The surface this binder covers is a helix and the neighboring stretch of β-strand near the C-terminal end of ribosomal RNA small subunit methyltransferase G from Aurantimonadaceae. The binder is a 66-residue minibinder, and a script chooses its mutations. All structures and all effects on binding described here are computed, and none has been measured.

Target sequence: MERLDVYVAMLTDWQTRMNLVAPSTLGDVWRRHVADSLSLERLLPEFARSVDLGSGGGLPALVIAACRPDRAVDMVESSRKKAAFLAAACAEMGVTGSVHPIRIETAGAVLGRAEVVTARALASLDDLLAMVAPHISRETPCFFQKGRSHEQEIAAATANWKFTMVIHESQVEADSVILEVAGITRRQG

Starting binder: MKEIARIFKLDDEYKEFKPKARIFIDGKTAHIYIKKAPPNLDKLAIDVAKRAAKDIKNLKIKIKFE

Modelled complex:
């Protein structure tokens, strides 16, 4: 809890200089963003190393790191300004986290070490599967936060991909889900 | 794991995938095997859970797109 207070304070301060979260949610940051990220964190298996793609303002990655401070949480974020925020937040929170200021397309080595992958509001499901499938093992679970269009995204992805999935519905936000995905292979035709 | 359910007659709005979906229950998990997601996948998952929940509490729905 204290680590999350540090995180929220830093988020609020740095938001004045960059868009780390949507402006419409700033007055409710503690409840909306942290609660959603905690619900995702509770679903994660034990891991030594996780990878978060497009980490932005640190959701869910820094919430995961705050709850599991002794675990390696790798954050892939190509914006140097956002990567600087993430690194500063890790230092102030006293958590083990590594910020990789690179594009996801070049993150294969980082993904190759992942025992869990997370992403929030980054890309379509089809694109996310294309990003991770070449680099992770078939047993590595991915947890993707999605909004109201998740059914359409799943339908589009199943045209190109085979995978297993569990849909976790949010009890906090309507229309919000977490897609737990594993066993990803591309359809041959 | 035992297949205890076969392709079921579902509501009419699911009929286009009825012969292509297999559903079975193993413990507290219902497994849905289907090639392509229908437009109303959430409703399918809820329907499977409701049918199974008559006998099983807190059923997990796991979907394999094969």
């Amino acid at each position: 809890m204290e680590r999350l207070d540090v995180y929220v304070a830093m988020l609020t301060d740095w938001q004045t200089r960059m868009n780390l979260v949507a402006p419409s949610t700033l007055g409710d940051v503690w409840r909306r963003h942290v609660a959603d990220s905690l619900s995702l964190e509770r679903l994660l298996p034990e891991f030594a190393r996780s990878v978060d793609l497009g980490s932005g303002g640190g959701l869910p990655a820094l919430v995961i790191a705050a709850c599991r401070p002794d675990r390696a949480v790798d954050m892939v974020e190509s914006s140097r300004k956002k990567a600087a925020f993430l690194a500063a937040a890790c230092a102030e929170m006293g958590v083990t986290g590594s910020v990789h200021p690179i594009r996801i397309e070049t993150a294969g080595a980082v993904l190759g070490r992942a025992e869990v992958v997370t992403a929030r509001a980054l890309a379509s499901l089809d694109d996310l599967l294309a990003m991770v499938a070449p680099h992770i093992s078939r047993e590595t679970p991915c947890f993707f936060q999605k909004g109201r269009s998740h059914e359409q995204e799943i339908a589009a992805a199943t045209a190109n991909w085979k995978f297993t999935m569990v849909i976790h519905e949010s009890q906090v936000e309507a229309d919000s889900v977490i897609l737990e995905v594993a066993g990803i292979t591309r359809r041959q035709g | 794991m035992k297949e205890i359910a076969r392709i079921f007659k579902l509501d009419d709005e699911y009929k286009e995938f009825k012969p292509k979906a297999r559903i079975f229950i193993d413990g507290k998990t219902a497994h849905i095997y289907i090639k392509k997601a229908p437009p109303n996948l959430d409703k399918l998952a809820i329907d499977v859970a409701k049918r199974a929940a008559k006998d099983i509490k807190n059923l997990k729905i796991k979907i394999k797109f094969e």

The target's helix presents H150, E151, I154, A155, T158 and A159. Its strand contributes K162 through I167 and E169, and R187 sits in a loop. Throughout, residues numbered 150 and above are the target's, and those up to 66 are the binder's.

At the start, the binder's third strand pairs with the target's strand through backbone hydrogen bonds, I63 to M165 and F65 to F163. The binder's third helix and the loop before it meet the target's helix. Each step mutates the best design so far, called the reference, and is judged against it.

Q: What happens when K35->D, K36->S and P39->K are made together?

A: The combination is predicted to be deleterious, and the starting design remains the reference. Position 35, in the binder's second strand, loses its backbone hydrogen bond to the target's R187. In the loop, S36 grazes R187 where K36 grazed T158, and in the third helix K39 gives up the proline's faint contact with E151. The binder's K43 gains a salt bridge to E151, but A37 comes away from I154 and A155. Losing that nonpolar contact may matter, though no single mutation can be blamed.

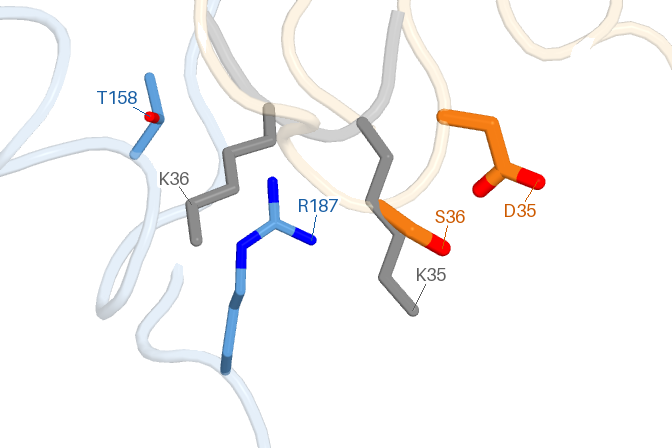
K35->D and K36->S near the target's T158 and R187, with old side chains in gray, new ones in orange and target residues in blue. These views use one predicted model apiece and draw its polar contacts as dashes; the text counts only contacts that most of the models share.

Q: How does the binder respond to L41->E in its third helix?

A: This mutation is predicted to be strongly deleterious, and it is dropped. L41 rests against the target's I154 and makes a backbone hydrogen bond to E151. With glutamate there, the binder cannot be placed reliably, so there are no new contacts to read. Plausibly, a charged group is a poor partner for I154, especially with the acidic E151 alongside.

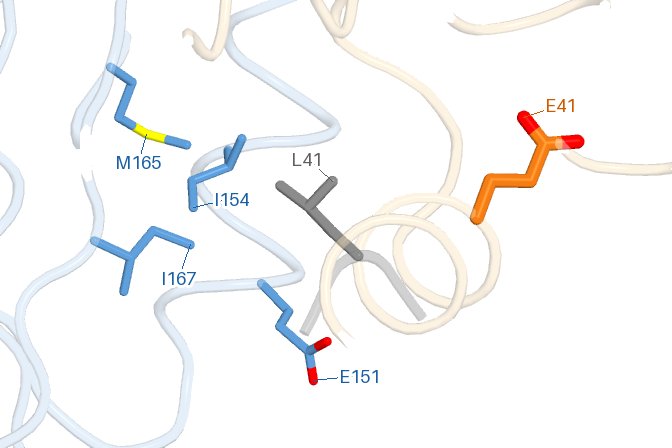
L41->E laid onto the earlier design's pose, with the target's E151, I154, M165 and I167.

Q: And one position along, D42->V?

A: The change is predicted to be beneficial, and it becomes the reference. D42 hydrogen bonds to the target's H150 and E151, but holds its negative charge close to that of E151. V42 instead lightly brushes the nonpolar I154, M165 and I167. Nearby, A37 leaves I154 and A155, and L41 loses its bond to E151. Relief from charge repulsion and a better match to a greasy patch may together outweigh the lost hydrogen bonds.

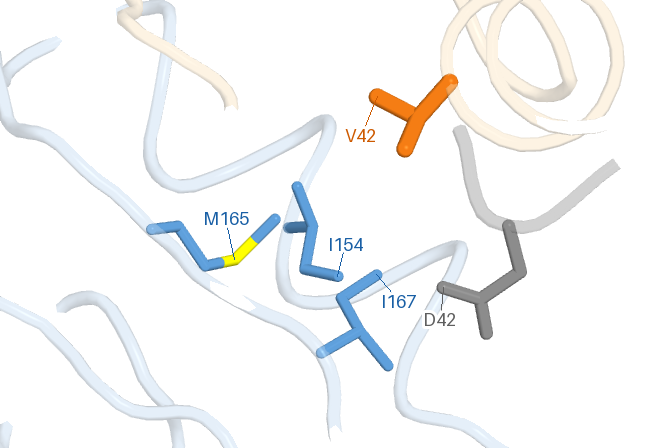
D42->V, with the old binder laid onto the new pose, beside the target's I154, M165 and I167.

Q: What does the charge reversal K36->D do in the binder's loop?

A: It is predicted to be strongly deleterious and is not kept. K36 only skims the target's T158, A159 and R187, yet the aspartate variant has no dependable binding pose. Such light contacts do not explain so large an effect.

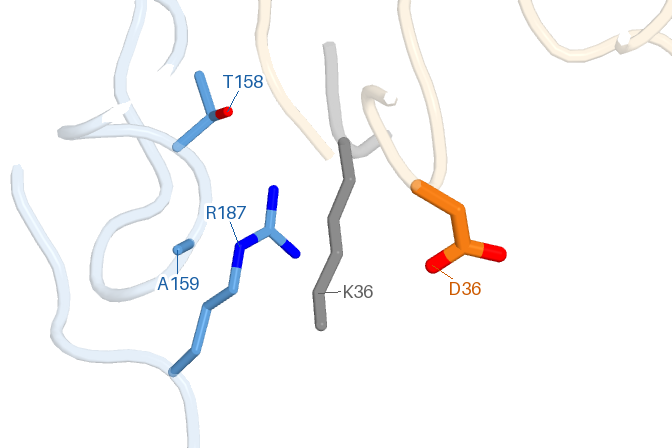
K36->D beside the target's T158, A159 and R187.

Q: What about N58->G, in the loop leading into the binder's third strand?

A: Glycine is predicted to be beneficial, so the reference now carries V42 and G58. Neither asparagine nor glycine keeps in contact with the target, and the differences appear elsewhere. The binder's V42 settles against A155 and its I46 against E151 and I154, while A37 loses a backbone hydrogen bond to T158. Glycine allows backbone angles that other residues resist, which may let the helix and strand sit better on the target.

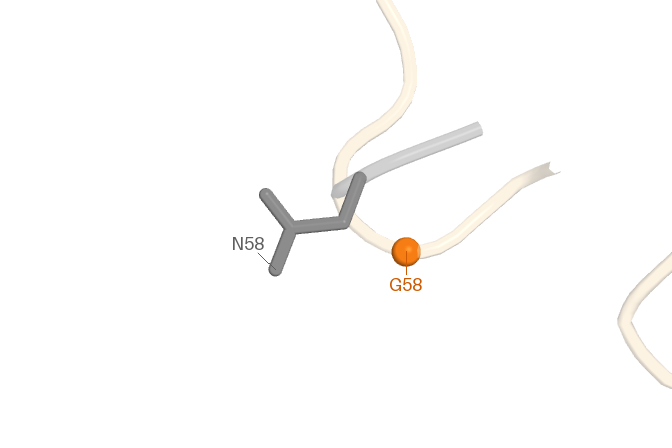
N58->G, with no target residue close enough to be drawn.

Q: How do K36->E, I46->R and K60->V fare as a set?

A: Together they are predicted to be strongly deleterious, and the reference stands. In the third helix, I46 lies against the target's E151, I154 and I167. R46 keeps I167 and adds a hydrogen bond to H150 and salt bridges to E151 and E169, but the binder's K50 loses its hold on H150. E36 no longer reaches R187, and V60 has less contact with V166 than the lysine had. Arginine may simply displace K50 at a polar site while giving up I154. Whichever mutation is responsible, new salt bridges do not guarantee a better design.

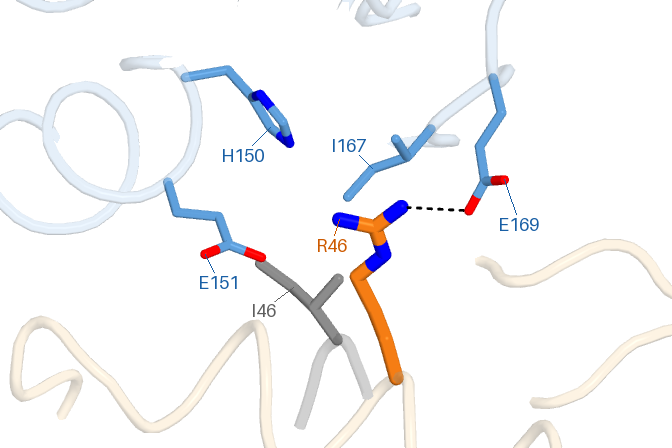
I46->R, with the old binder laid onto the new pose, among the target's H150, E151, I167 and E169.

Q: What follows from V42->Y, I46->F and K50->S, all in the third helix?

A: The predicted effect is deleterious, and none is retained. Y42 meets the target's I154 and I167 in place of A155, while F46 loses the isoleucine's contacts and makes no lasting ones of its own. K50 had a hydrogen bond to H150, a salt bridge to E151 and contact with E169, and the short serine supplies none of these. The binder's K54 also loses a salt bridge to E169. The rings may be too bulky, or the lysine may be missed; this step cannot separate the two.

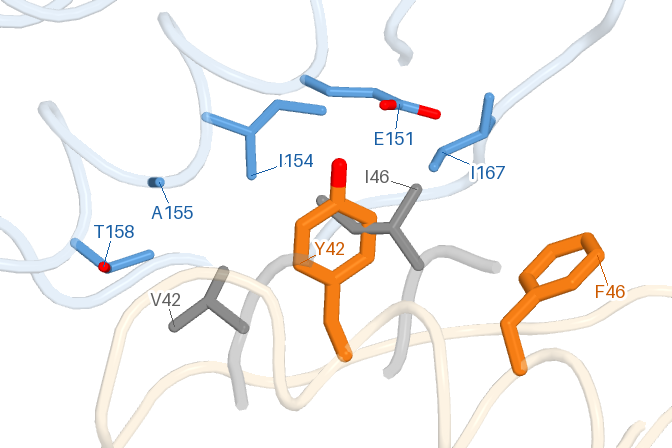
V42->Y and I46->F facing the target's E151, I154, A155, T158 and I167.

Q: What does K36->D do now that the reference includes G58?

A: This time it is predicted to be neutral, and the reference keeps its lysine. K36 lies against the target's R187, whereas D36 just grazes it. The mutation that fared so badly in step 4 is tolerated here, perhaps because a better seated helix leaves less depending on this loop. A mutation's effect can depend on the design that receives it.

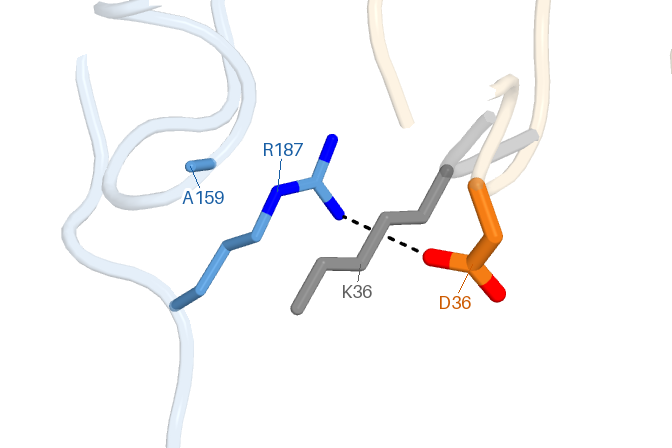
K36->D near the target's A159 and R187.

Q: What is the effect of E66->Q at the binder's C-terminus?

A: The swap is predicted to be neutral, so E66 stays. Both residues make a backbone hydrogen bond to the target's R187. Glutamine keeps the length and polarity of glutamate without its charge, which suggests that a negative side chain is not required here.

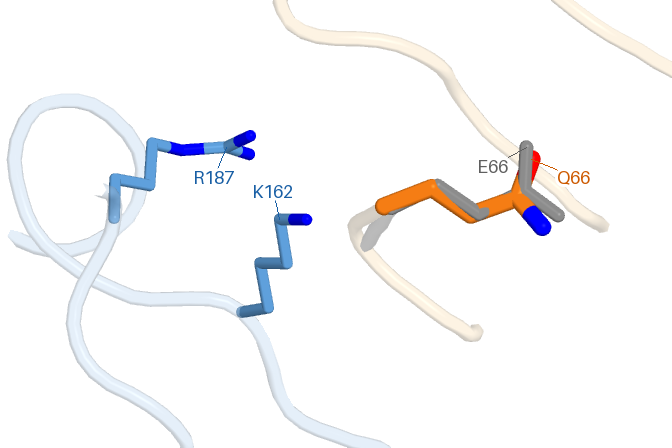
E66->Q beside the target's K162 and R187.

Q: What happens with F65->I in the third strand?

A: The prediction is strongly deleterious, and phenylalanine stays. F65 spans the target's helix and strand, touching I154, T158, F163 and M165. I65 preserves the backbone pairing with F163 and touches T158 and K162, but no longer reaches I154 or M165. The binder's I46 also loses I167, and K50 loses H150. Being hydrophobic is apparently not enough: this site seems to need the reach and breadth of the ring.

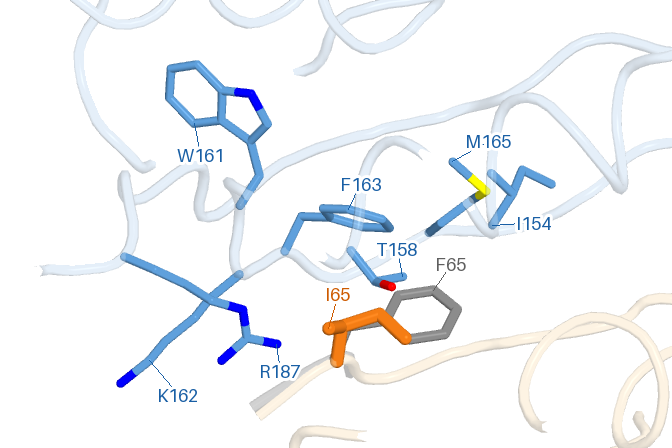
F65->I among target residues including I154, T158, K162, F163 and M165.

Q: How does the trio K36->I, V42->I and K62->N perform?

A: It is predicted to be strongly deleterious and is set aside. I42 adds the target's I154 to the valine's contact with A155, but the binder's I46 comes away from E151, I154 and I167. I36 loses R187, and in the strand N62 only skims V166, where the lysine lay against it. A larger residue at 42 might prop the helix away from the target, though either of the other mutations could be the cause.

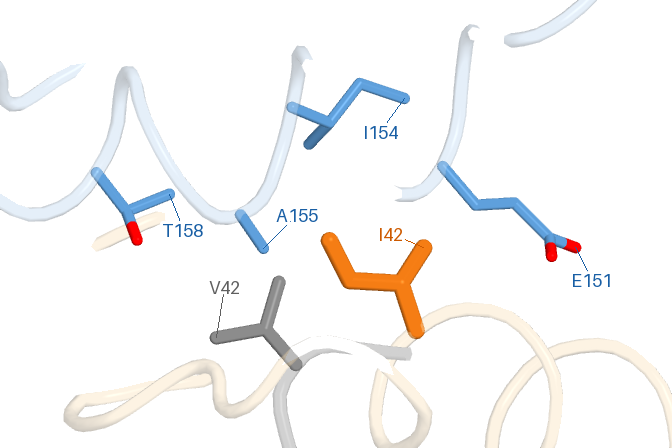
V42->I against the target's E151, I154, A155 and T158.

Q: What comes of K60->Y in the third strand?

A: Tyrosine is predicted to be neutral and is not adopted. Like the lysine, it lies against the target's V166, and it adds a hydrogen bond to E180. A bond at the exposed edge of an interface competes with water, which may be why it brings no net gain.

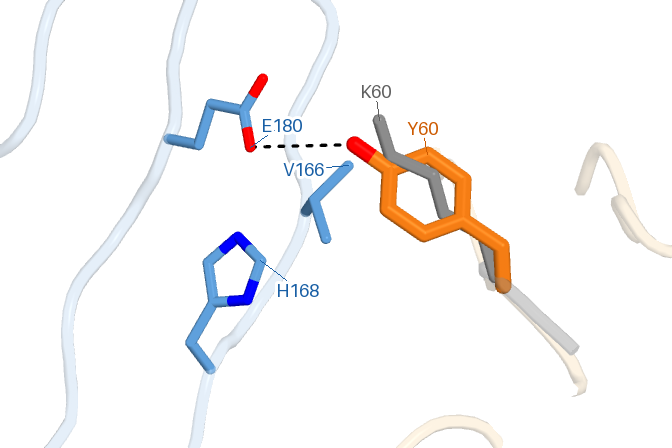
K60->Y with the target's V166, H168 and E180.

Q: What about reversing a charge in the third helix with K43->E?

A: The predicted outcome is neutral, leaving the reference as it is. Both side chains lie along the target's E151 and Q152, though glutamate brings a like charge near E151. Meanwhile, the binder's K50 gains a salt bridge to E169 and I46 loses I167. These shifts may offset one another, or charge may matter little at 43.

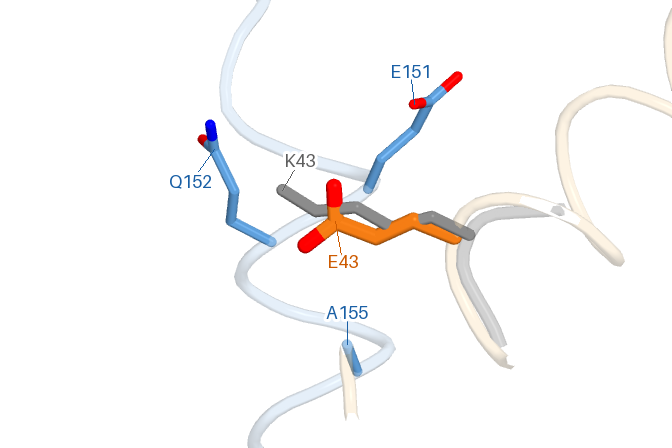
K43->E next to the target's E151, Q152 and A155.

Q: How does E66->A compare with the reference?

A: Alanine is predicted to be strongly deleterious, and it is discarded. The backbone hydrogen bond to the target's R187 survives, but over in the binder's helix, V42 loses A155 and I46 loses E151 and I154. The local contacts do not explain this. Since glutamine was tolerated, a longer polar side chain may help position the end of the strand.

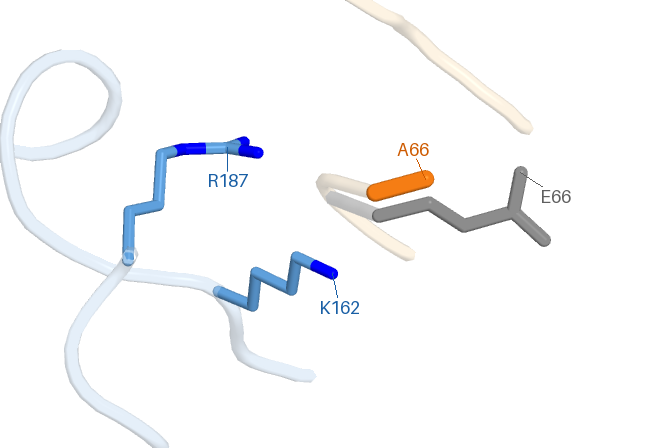
E66->A near the target's K162 and R187.

Q: And E66->R at the same position?

A: Arginine, too, is predicted to be strongly deleterious, and E66 is retained. The variant yields no trustworthy pose in which to look for the bond to R187. A positive side chain could be repelled by the target's nearby K162 and R187. Taken together, the variants suggest that position 66 suits a fairly long polar residue without positive charge.

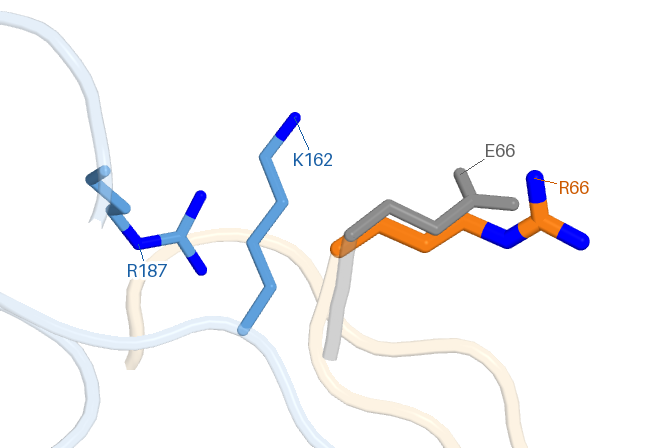
E66->R alongside the target's K162 and R187.

Q: What do K20->H, K43->I and I46->A do in combination?

A: They are predicted to be beneficial, and all three enter the reference. Position 20, in the second helix, stays clear of the target with either residue. I43 keeps contact with the target's E151 and trades Q152 for the nonpolar A155. A46 only brushes E151, I154 and I167, while the binder's V42 gains I154. A smaller residue at 46 and a nonpolar one at 43 may let the helix settle differently, but the credit belongs to the set.

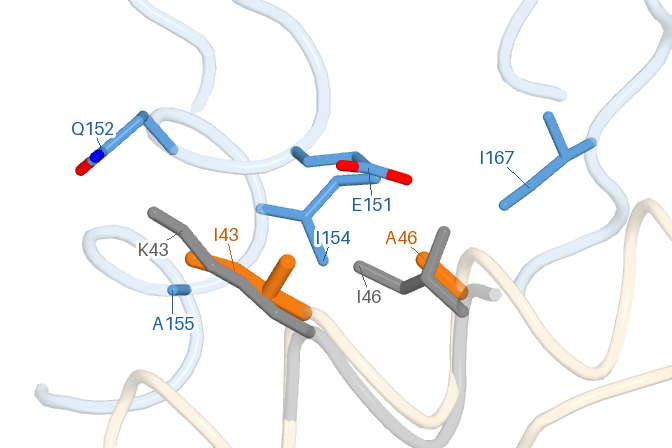
K43->I and I46->A facing the target's E151, Q152, I154, A155 and I167.

Q: What is the result of L41->V, I61->V and K64->H?

A: This set is predicted to be beneficial and forms the new reference. By now position 41 has no lasting contact with the target, as leucine or valine. In the strand, V61 skims M165 and V166 as isoleucine did, and H64 lies against T164 as lysine did. The binder's K54 loses its salt bridge to E169. These contacts do not account for the gain, which might come from adjustments within the binder's own fold.

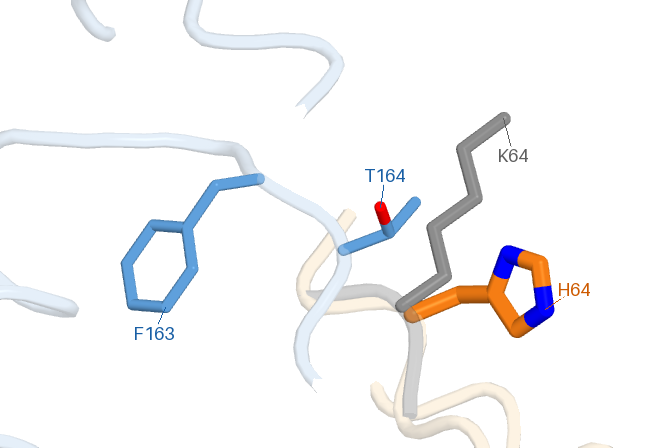
K64->H beside the target's F163 and T164.

Q: What happens with K36->D, A46->I and K62->I?

A: Overall they are predicted to be neutral, and the reference is unchanged. I46 regains fuller contact with the target's E151, I154 and I167. However, D36 lets go of A159 and R187, I62 keeps V166 but loses T164, and the binder's K60 leaves V166. Gains and losses may cancel, so this step does not show that alanine is better than isoleucine at 46.

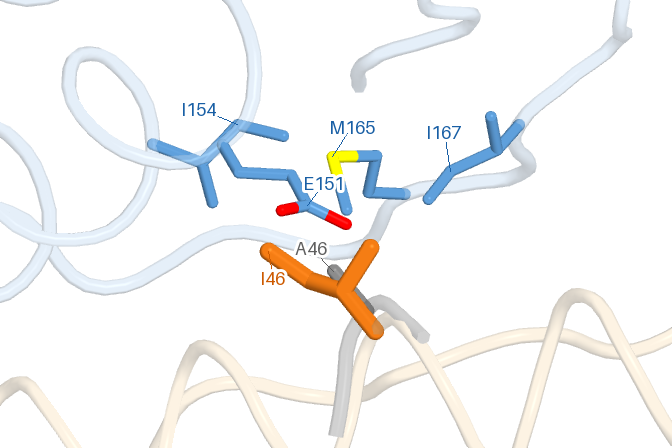
A46->I near the target's E151, I154, M165 and I167.

The best design overall is the one from step 17, carrying K20->H, L41->V, D42->V, K43->I, I46->A, N58->G, I61->V and K64->H. It is predicted to bind far better than the start, with a confidently modelled interface.

Final binder: MKEIARIFKLDDEYKEFKPHARIFIDGKTAHIYIKKAPPNVVILAADVAKRAAKDIKGLKVKIHFE

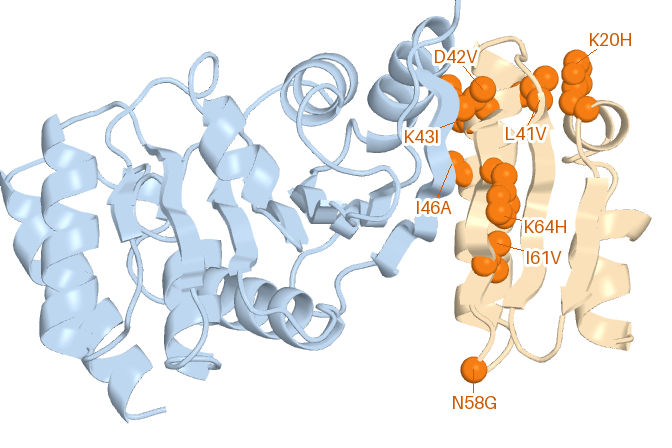
The whole final complex, with the target in pale blue, the binder in pale orange and side chains that differ from the start as orange spheres.

For this target, the predictions favor a binder strand that pairs with the backbone of F163 and M165, anchored by phenylalanine at 65 reaching to I154, T158 and M165. The binder's K60, K62 and H64 cover the target's V166 and T164, with tyrosine also accepted at 60. Position 66, by R187, is best filled by glutamate or glutamine, and the loop before the strand does better with glycine at 58 than with asparagine.

On the binder's helix, they favor compact nonpolar side chains facing the target's helix: valine at 42 against I154, A155 and T158, isoleucine at 43, and alanine or isoleucine at 46. The best design also keeps lysine at 50 to meet the polar H150, E151 and E169, and lysine at 36, although the need for that one varies with the design.

The predictions argue against aspartate at 42, glutamate at 41 where it faces I154, isoleucine in place of F65, and alanine or arginine at 66. Larger residues at 42, and arginine or phenylalanine at 46, also deserve caution, though they were tried only alongside other mutations.